# Shaping a nanobody against a DUF3006 family protein

Our target is a DUF3006 family protein from Oscillospiraceae: MFYSVDRIEGPLAVLQDDEGENRTVPLAELPEGLREGDVLCREGESWRPAPEERDRRRAELQALLDRLTGK

Our starting binder is a 124-residue nanobody: QVQLQESGGGLVQPGGSLRLSCAASGFTSSNLIYSWVRQAPEKGLEWVSTITGRGGTTYYKDSVKGRFTVSRDNAKNTLYLQMNSLKPEDAAQYYCARLDVRFISRSLTYTVLRGQGTQVTVSS

Folding the sequences together gives this model.
Amino acid sequence: MFYSVDRIEGPLAVLQDDEGENRTVPLAELPEGLREGDVLCREGESWRPAPEERDRRRAELQALLDRLTGK
Amino acid sequence: QVQLQESGGGLVQPGGSLRLSCAASGFTSSNLIYSWVRQAPEKGLEWVSTITGRGGTTYYKDSVKGRFTVSRDNAKNTLYLQMNSLKPEDAAQYYCARLDVRFISRSLTYTVLRGQGTQVTVSS
């Protein structure tokens, strides 16, 4: 299951799961260097970066923006 | 129930300025795309400007670049369009639109809200 970083609020990250639901996780439990829009996967109780899924999602969002803006 | 309400339209001479507002009532999130679109009589809907997410990237139709500025005040849940150097071809009903973008099972999904619009009239 993939989770995206919706926003970072002080010591907390708000993640969005594959069902569109939000959950809050302490930043200390997450990989270093997280930024809004990064993607994680959950492996047992561990969080791991998912850079390939992040990049795929960025491309899809950019394609949507290109359609909306006439590109 | 989320609603969008545009305001700030009116009559202005060519070269004049107007500032449109779009107020959202109800809950919002930071993962949104906001756009201004417009429709002149007997014409289709035309995209004008887009601003992404929290403090995000702005996009403009080529014919309005340098004249229009889109912005957002997150504290007030309000989207703005500052329109300067207005021309007769800018006259239209202006709508704000909000796209709520999510990834569901890795597929990009979005829903769209649009307000009732505000009229901009440009005449000499």
């Amino acid at each position: 299951m993939f989770y995206s970083v919706d926003r970072i609020e002080g010591p907390l990250a708000v993640l969005q799961d594959d069902e569109g639901e939000n959950r809050t996780v302490p930043l200390a439990e997450l990989p270093e260097g997280l930024r809004e829009g990064d993607v994680l996967c959950r492996e047992g109780e561990s969080w791991r970066p998912a850079p390939e899924e992040r990049d795929r999602r960025r491309a899809e969002l950019q394609a949507l923006l290109d359609r909306l803006t006439g590109k | 129930q989320v609603q969008l309400q545009e305001s700030g339209g009116g009559l202005v001479q060519p070269g004049g300025s107007l500032r449109l507002s779009c107020a959202a009532s109800g809950f919002t999130s930071s993962n949104l795309i906001y756009s201004w679109v417009r429709q002149a009589p007997e014409k289709g809907l035309e995209w004008v400007s887009t601003i992404t997410g929290r403090g995000g990237t702005t996009y403009y139709k080529d014919s309005v670049k340098g004249r229009f500025t889109v912005s957002r005040d997150n504290a007030k849940n309000t989207l703005y369009l500052q329109m300067n150097s207005l021309k007769p071809e800018d006259a239209a009903q202006y709508y704000c639109a909000r796209l709520d973008v999510r990834f569901i099972s890795r597929s990009l999904t979005y829903t769209v809200l649009r307000g009732q619009g505000t009229q901009v009239t440009v005449s000499s």

The site has two parts. A target helix presents charged Glu53, Arg56, Arg57 and Glu60, followed by a largely hydrophobic stretch of Leu61, Leu64, Leu65, Leu68 and Thr69. Beside it, the target's strands and loops form a polar patch that includes Asp6, Gln16 through Gly20, and Glu36. The nanobody's third binding loop, CDR3, spans both parts.

Nothing here is measured: the structures are predicted, and every binding outcome is inferred from them. Numbering runs sequentially along each chain, with no antibody scheme. Edits always affect the binder, and each design is built on and compared with the current lead.

## 1. Positions 59 and 106

We begin with p.Tyr59Leu/p.Arg106Tyr, which ranks lower than the start. Before the edits, binder Tyr59 rests on target Thr69, and binder Arg106 forms a salt bridge with target Glu53. The variant cannot be placed reliably, so we cannot tell what replaces these contacts. The start remains the current lead.

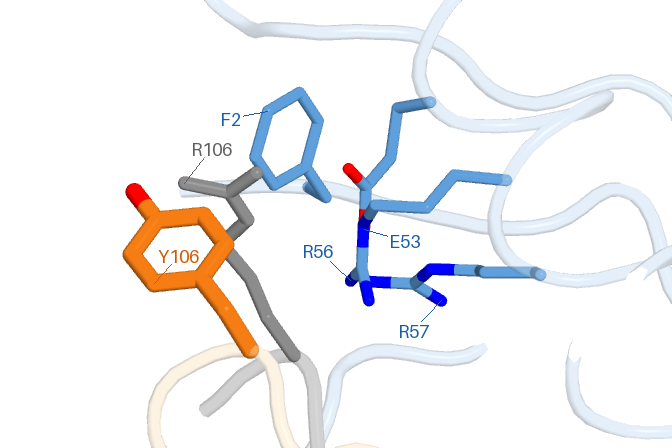
Here is p.Arg106Tyr, old side chain gray and new orange, with target Phe2, Glu53, Arg56 and Arg57 in blue. Throughout, dashed lines are the polar contacts of just the one model drawn; the text follows the consensus of the predictions, so the two can differ.

## 2. Positions 29 and 106

With p.Ser29Asn/p.Arg106Gly, the nanobody is expected to be a stronger binder. Its Asn29 brushes target Asp6 and Gln16, where serine had no lasting contact. Gly106 gives up arginine's contacts with target Phe2 and Glu53 but keeps the backbone hydrogen bond to Arg56. Removing a positive charge beside Arg56 may outweigh the lost salt bridge, though neither edit is tested alone. Both carry forward.

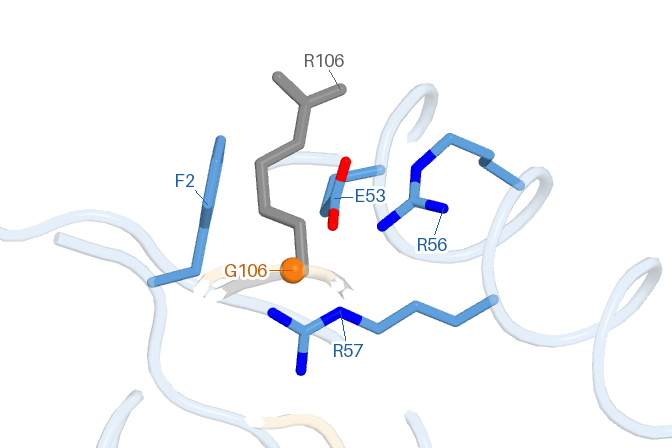
The edit p.Arg106Gly appears with target Phe2, Glu53, Arg56 and Arg57.

## 3. Positions 33 and 103

Next, p.Ile33Tyr/p.Phe103Glu is computed to be strongly unfavorable. In the current lead, Ile33 nestles against target Leu65 and Leu68, and Phe103 lies on target Arg57 and Glu60. No dependable pose emerges, but tyrosine might crowd the leucines, and glutamate might repel Glu60.

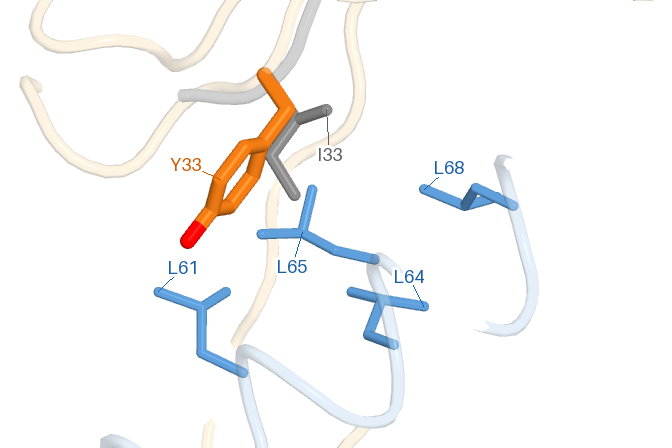
Overlaid on the earlier pose, p.Ile33Tyr is shown with target Leu61, Leu64, Leu65 and Leu68.

## 4. Positions 29 and 106

The design p.Asn29Tyr/p.Gly106Trp ranks far lower. Large rings replace an asparagine that skims the target's polar patch and a glycine that bonds to target Arg56 through its backbone. Crowding is plausible, although the variant's placement is too uncertain to show it.

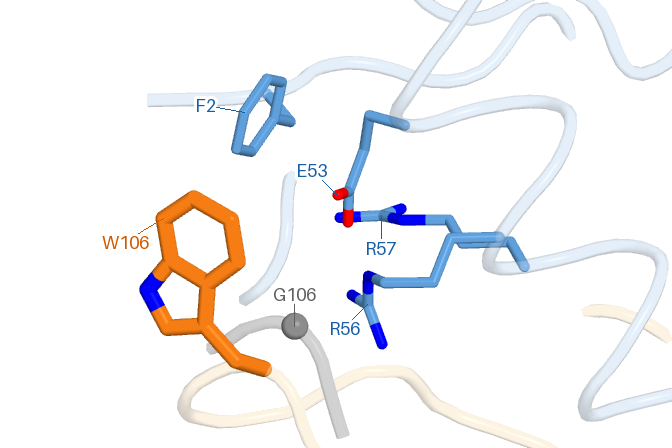
We see p.Gly106Trp with target Phe2, Glu53, Arg56 and Arg57.

## 5. Positions 59, 103 and 106

After p.Tyr59Phe/p.Phe103His/p.Gly106Asp, we expect a much weaker binder. The old residues meet target Thr69, Arg57, Glu60 and Arg56; the new contacts cannot be assigned with confidence. Histidine offers a more polar ring than phenylalanine, and aspartate may sit uneasily near target Glu53.

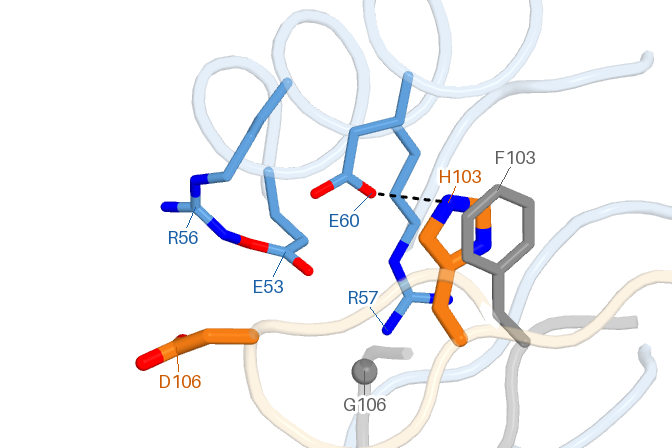
The edits p.Phe103His/p.Gly106Asp appear with target Glu53, Arg56, Arg57 and Glu60.

## 6. Positions 54 and 108

The pair p.Arg54Lys/p.Leu108Arg is computed to be highly unfavorable. The current lead's Arg54 pairs with target Glu36, while its Leu108 lies against target Glu60 and Leu64. Without a trustworthy pose we can only infer a cause: lysine has less reach than arginine, and a charge at 108 may suit Leu64 poorly.

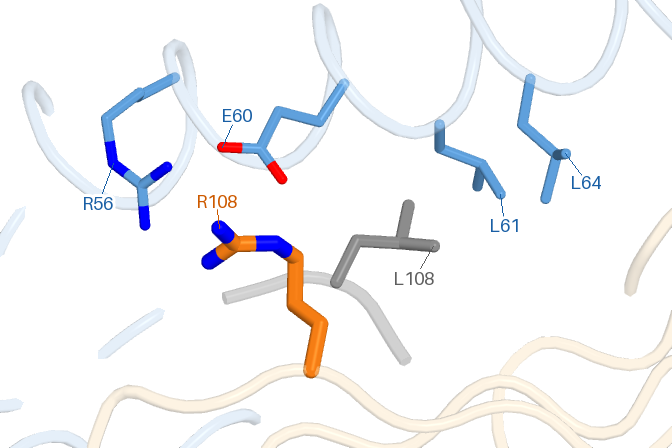
Laid onto the earlier pose, p.Leu108Arg is shown with target Arg56, Glu60, Leu61 and Leu64.

## 7. Positions 31, 54 and 106

Now p.Asn31Asp/p.Arg54Lys/p.Gly106Phe ranks far below the current lead. Binder Asn31 has no steady contact to lose, whereas the other positions engage target Glu36 and Arg56. Lysine at 54 and bulk at 106 are again suspects, as is added negative charge near the acidic patch, but the complex is too uncertain to separate them.

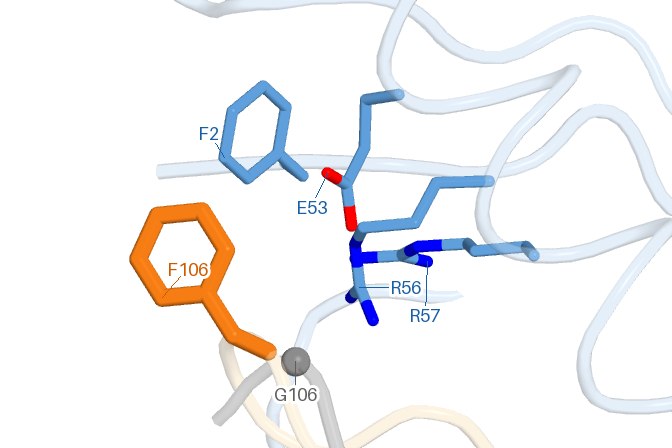
This view shows p.Gly106Phe with target Phe2, Glu53, Arg56 and Arg57.

## 8. Positions 105, 106 and 108

The design p.Ser105His/p.Gly106His/p.Leu108Lys is expected to be a far weaker binder. The original residues use their backbones to hydrogen-bond with target Asp18, Arg56 and Glu60, respectively. The variant finds no convincing pose, perhaps because the new side chains disturb the loop shape those bonds require.

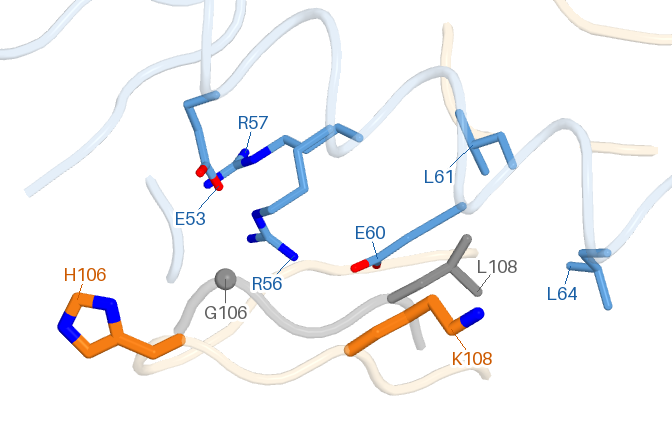
Target Glu53, Arg56, Arg57, Glu60, Leu61 and Leu64 are drawn with p.Gly106His/p.Leu108Lys.

## 9. Positions 28, 30, 102 and 107

Together, p.Thr28Asp/p.Ser30Arg/p.Arg102Lys/p.Ser107Arg are computed to be favorable. Binder Arg30 keeps its backbone bond to target Asp6 and trades serine's other hydrogen bonds for packing against Asp6 and Arg7 and a salt bridge to Glu36. That acidic pair may compensate for the nearby positive charge of Arg7.

Binder Lys102 still bonds to the backbone of target Gly20 and now leans on Gln16, while binder Asp28 and Arg107 make only glancing contact. Elsewhere, binder Arg54 gains a salt bridge and hydrogen bond with target Asp6, and binder Ile33 reaches target Leu64. This design becomes the current lead.

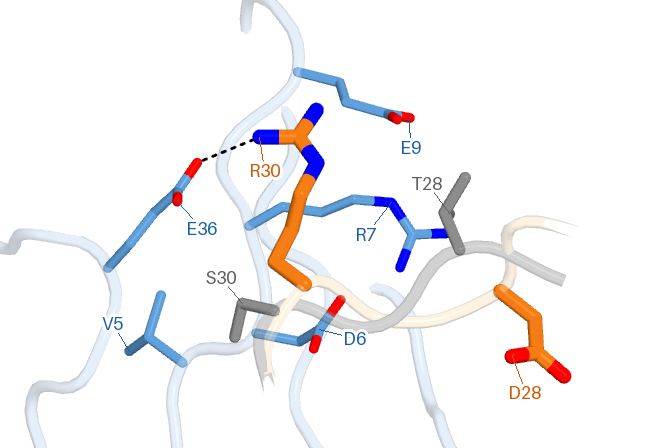
We see p.Thr28Asp/p.Ser30Arg with target Val5, Asp6, Arg7, Glu9 and Glu36.

## 10. Positions 102, 104 and 105

With p.Lys102His/p.Ile104Thr/p.Ser105Thr, the design ranks much lower. Binder residue 102 lets go of target Gln16 and Gly20, residue 104 goes from packing against target Glu19 to grazing it and Asp18, and residue 105 loses its backbone bond to Asp18. CDR3 seems to loosen from this target loop. Binder Arg54 also loses its salt bridge with target Glu36.

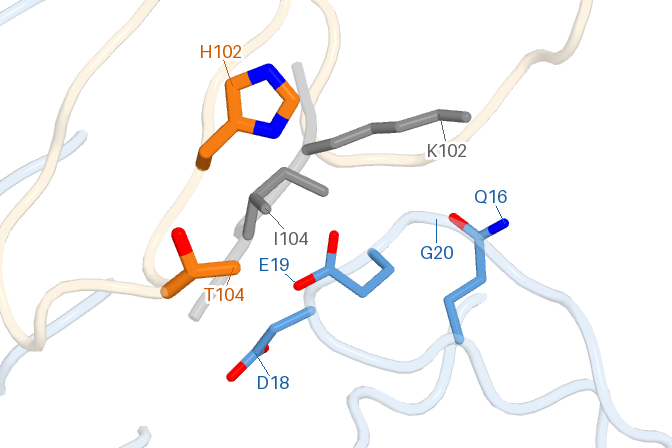
The edits p.Lys102His/p.Ile104Thr appear with target Gln16, Asp18, Glu19 and Gly20.

## 11. Positions 29, 59 and 104

The combination p.Asn29Arg/p.Tyr59Pro/p.Ile104Met is expected to give a much weaker binder. Local contacts explain little: Arg29 still touches only lightly, and Pro59 and Met104 retain target Thr69 and Glu19. Binder Ile33 does lose target Leu64 and Leu68, possibly because proline distorts the nearby binder backbone.

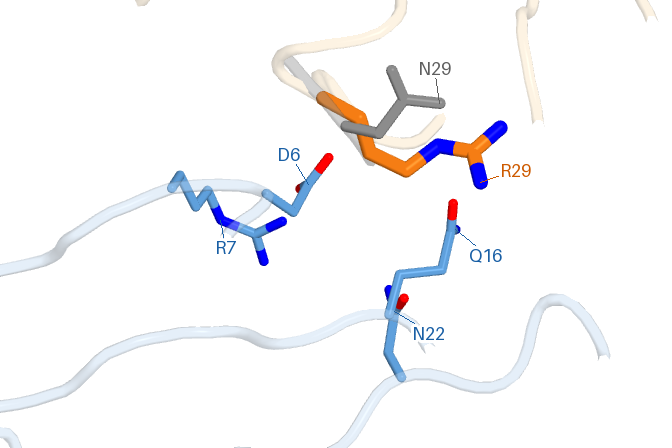
Here is p.Asn29Arg with target Asp6, Arg7, Gln16 and Asn22.

## 12. Positions 54, 103, 104 and 106

Next, p.Arg54Tyr/p.Phe103Asn/p.Ile104Lys/p.Gly106Tyr is computed to be very unfavorable. Binder Tyr54 lies against target Asp6 and Glu36 but cannot form arginine's salt bridges. In CDR3, Asn103 loses target Glu60, Lys104 loses target Glu19, and Tyr106 loses the bond to target Arg56. New contacts from CDR1 apparently cannot offset such widespread losses.

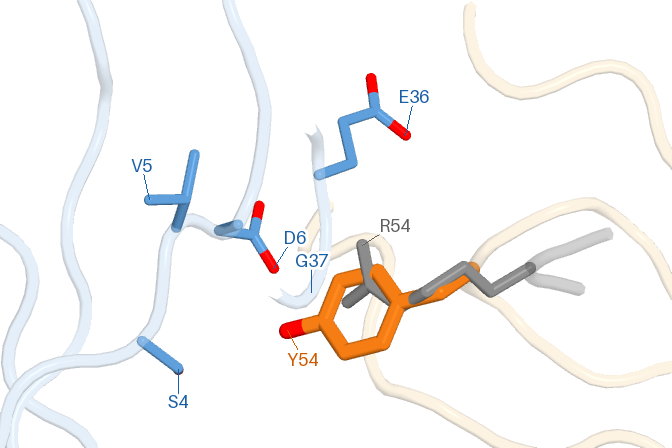
The edit p.Arg54Tyr is drawn with target Ser4, Val5, Asp6, Glu36 and Gly37.

## 13. Positions 28, 30 and 111

The design p.Asp28Thr/p.Arg30Ser/p.Thr111Val ranks lower. Binder Ser30 keeps the backbone bond to target Asp6 but lacks the bridge to Glu36, and the contacts that binder Arg54 and Ile33 gained in design 9 disappear. Position 28 stays peripheral and 111 has no steady contact either way, which points to Arg30 as useful without isolating it.

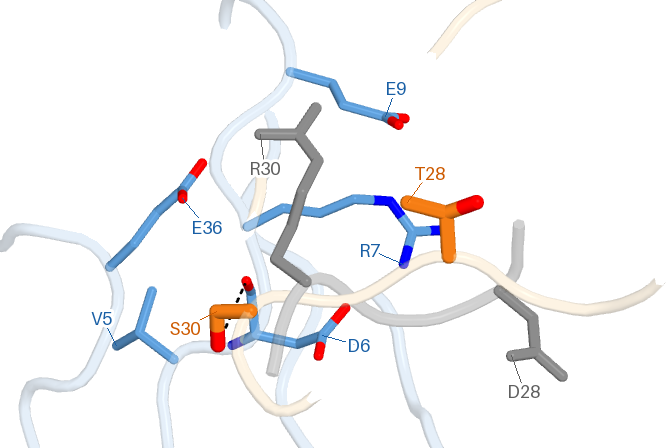
This view shows p.Asp28Thr/p.Arg30Ser with target Val5, Asp6, Arg7, Glu9 and Glu36.

## 14. Positions 52, 55 and 57

With p.Thr52Tyr/p.Gly55Asp/p.Thr57Asn, we expect a stronger binder. Where threonine touches only target Leu65, binder Tyr52 covers Leu61 as well. Positions 55 and 57 have no persistent target contact before or after, so broader hydrophobic packing is the likeliest explanation, though unproven. All three edits enter the current lead.

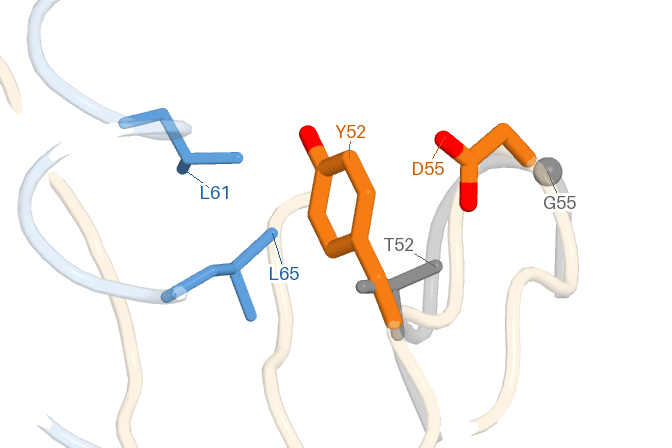
The edits p.Thr52Tyr/p.Gly55Asp appear with target Leu61 and Leu65.

## 15. Positions 101, 106 and 107

Now p.Val101Met/p.Gly106His/p.Arg107His ranks far lower. Binder Met101 retains target Leu61, and position 107 remains marginal. Binder His106 keeps the bond to target Arg56 and even adds packing with Phe2 and a hydrogen bond to Glu53. Although binder Leu108 slips off target Leu61, the contacts do not readily explain so large a drop.

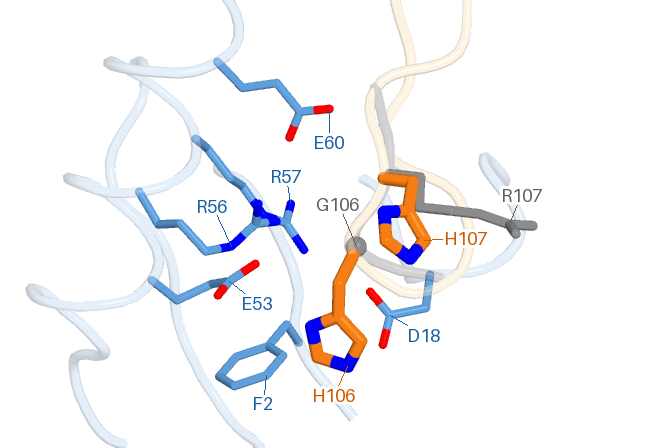
We see p.Gly106His/p.Arg107His with target Phe2, Asp18, Glu53, Arg56, Arg57 and Glu60.

## 16. Positions 102, 103 and 105

The set p.Lys102Arg/p.Phe103Met/p.Ser105Asp is computed to be strongly unfavorable. Binder Arg102 shifts from target Gln16 and Gly20 to the backbone of Glu19, and binder Met103 exchanges target Glu60 for Asp18. Binder Asp105 loses the backbone bond to target Asp18, and neighboring Ile104 leaves target Glu19. Since earlier leads carry Arg102, repulsion between Asp105 and this acidic loop is a more plausible cause.

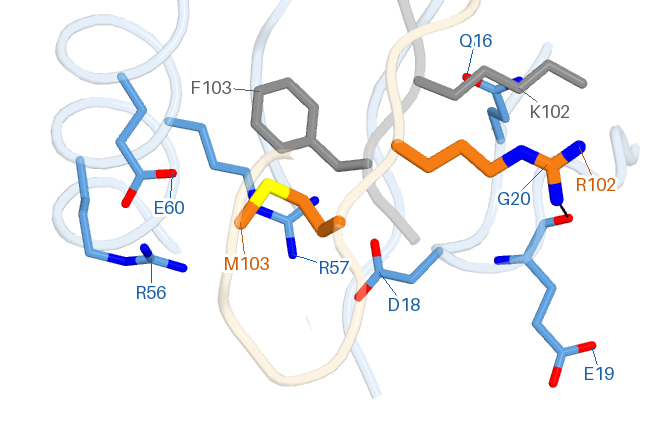
Target Gln16, Asp18, Glu19, Gly20, Arg56, Arg57 and Glu60 accompany p.Lys102Arg/p.Phe103Met.

## 17. Positions 29 and 54

With p.Asn29Gln/p.Arg54Tyr, the nanobody is expected to be a much weaker binder. In the current lead, Asn29 rests on target Asp6 and hydrogen-bonds to Asn22; glutamine merely grazes Asp6 and Arg7. Binder Tyr54 bonds to the backbone of target Val5 and Asp6 but forfeits the Asp6 salt bridge. Either loss could matter, and neither edit is kept.

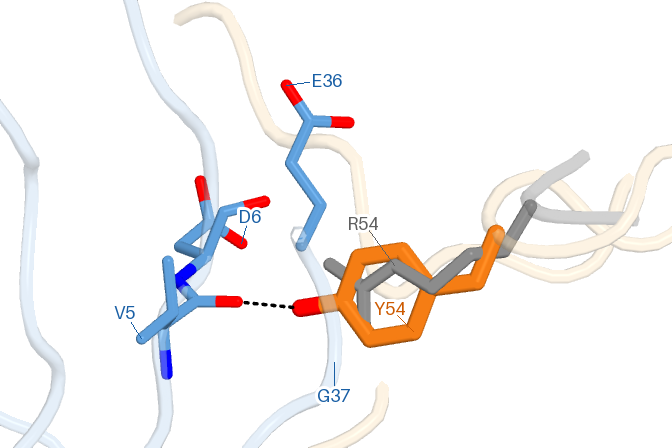
Here is p.Arg54Tyr with target Val5, Asp6, Glu36 and Gly37.

## What this target wants

The best overall is design 14, which ranks far higher than the start: QVQLQESGGGLVQPGGSLRLSCAASGFDNRNLIYSWVRQAPEKGLEWVSTIYGRDGNTYYKDSVKGRFTVSRDNAKNTLYLQMNSLKPEDAAQYYCARLDVKFISGRLTYTVLRGQGTQVTVSS

It carries p.Thr28Asp/p.Ser29Asn/p.Ser30Arg in CDR1, p.Thr52Tyr/p.Gly55Asp/p.Thr57Asn in CDR2 and p.Arg102Lys/p.Arg106Gly/p.Ser107Arg in CDR3, and its interface is predicted with confidence.

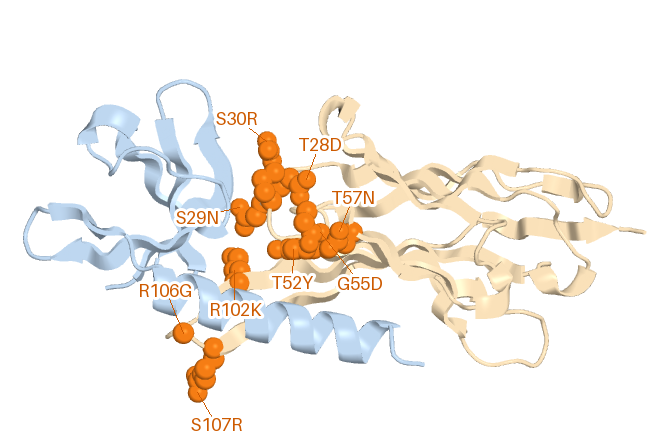
The final complex shows the target in pale blue and the binder in pale orange, with side chains that differ from the start as orange spheres.

Because the edits come in groups, preferences at single positions remain inferences. Along the target helix from Leu61 to Thr69, the predictions favor a hydrophobic cover: aliphatic side chains at binder positions 33, 99, 101 and 108, and aromatic ones at 47, 52, 59 and 110. Against target Asp6 and Glu36, they favor arginines at binder positions 30 and 54, with Asn29 alongside to hydrogen-bond with target Asn22.

In CDR3, they favor Lys102 by target Gln16 and Gly20, Phe103 across target Arg57 and Glu60, and Ile104 on target Glu19. Small Ser105 and Gly106 complete that loop, bonding to the target through their backbones.

The predictions argue against bulk or negative charge at binder positions 105 and 106, positive charge at 108, and replacing Arg54, Tyr59 or Phe103. Above all, they favor a binder that covers the target's leucines and pairs with its acidic patch while keeping the CDR3 backbone bonds in place.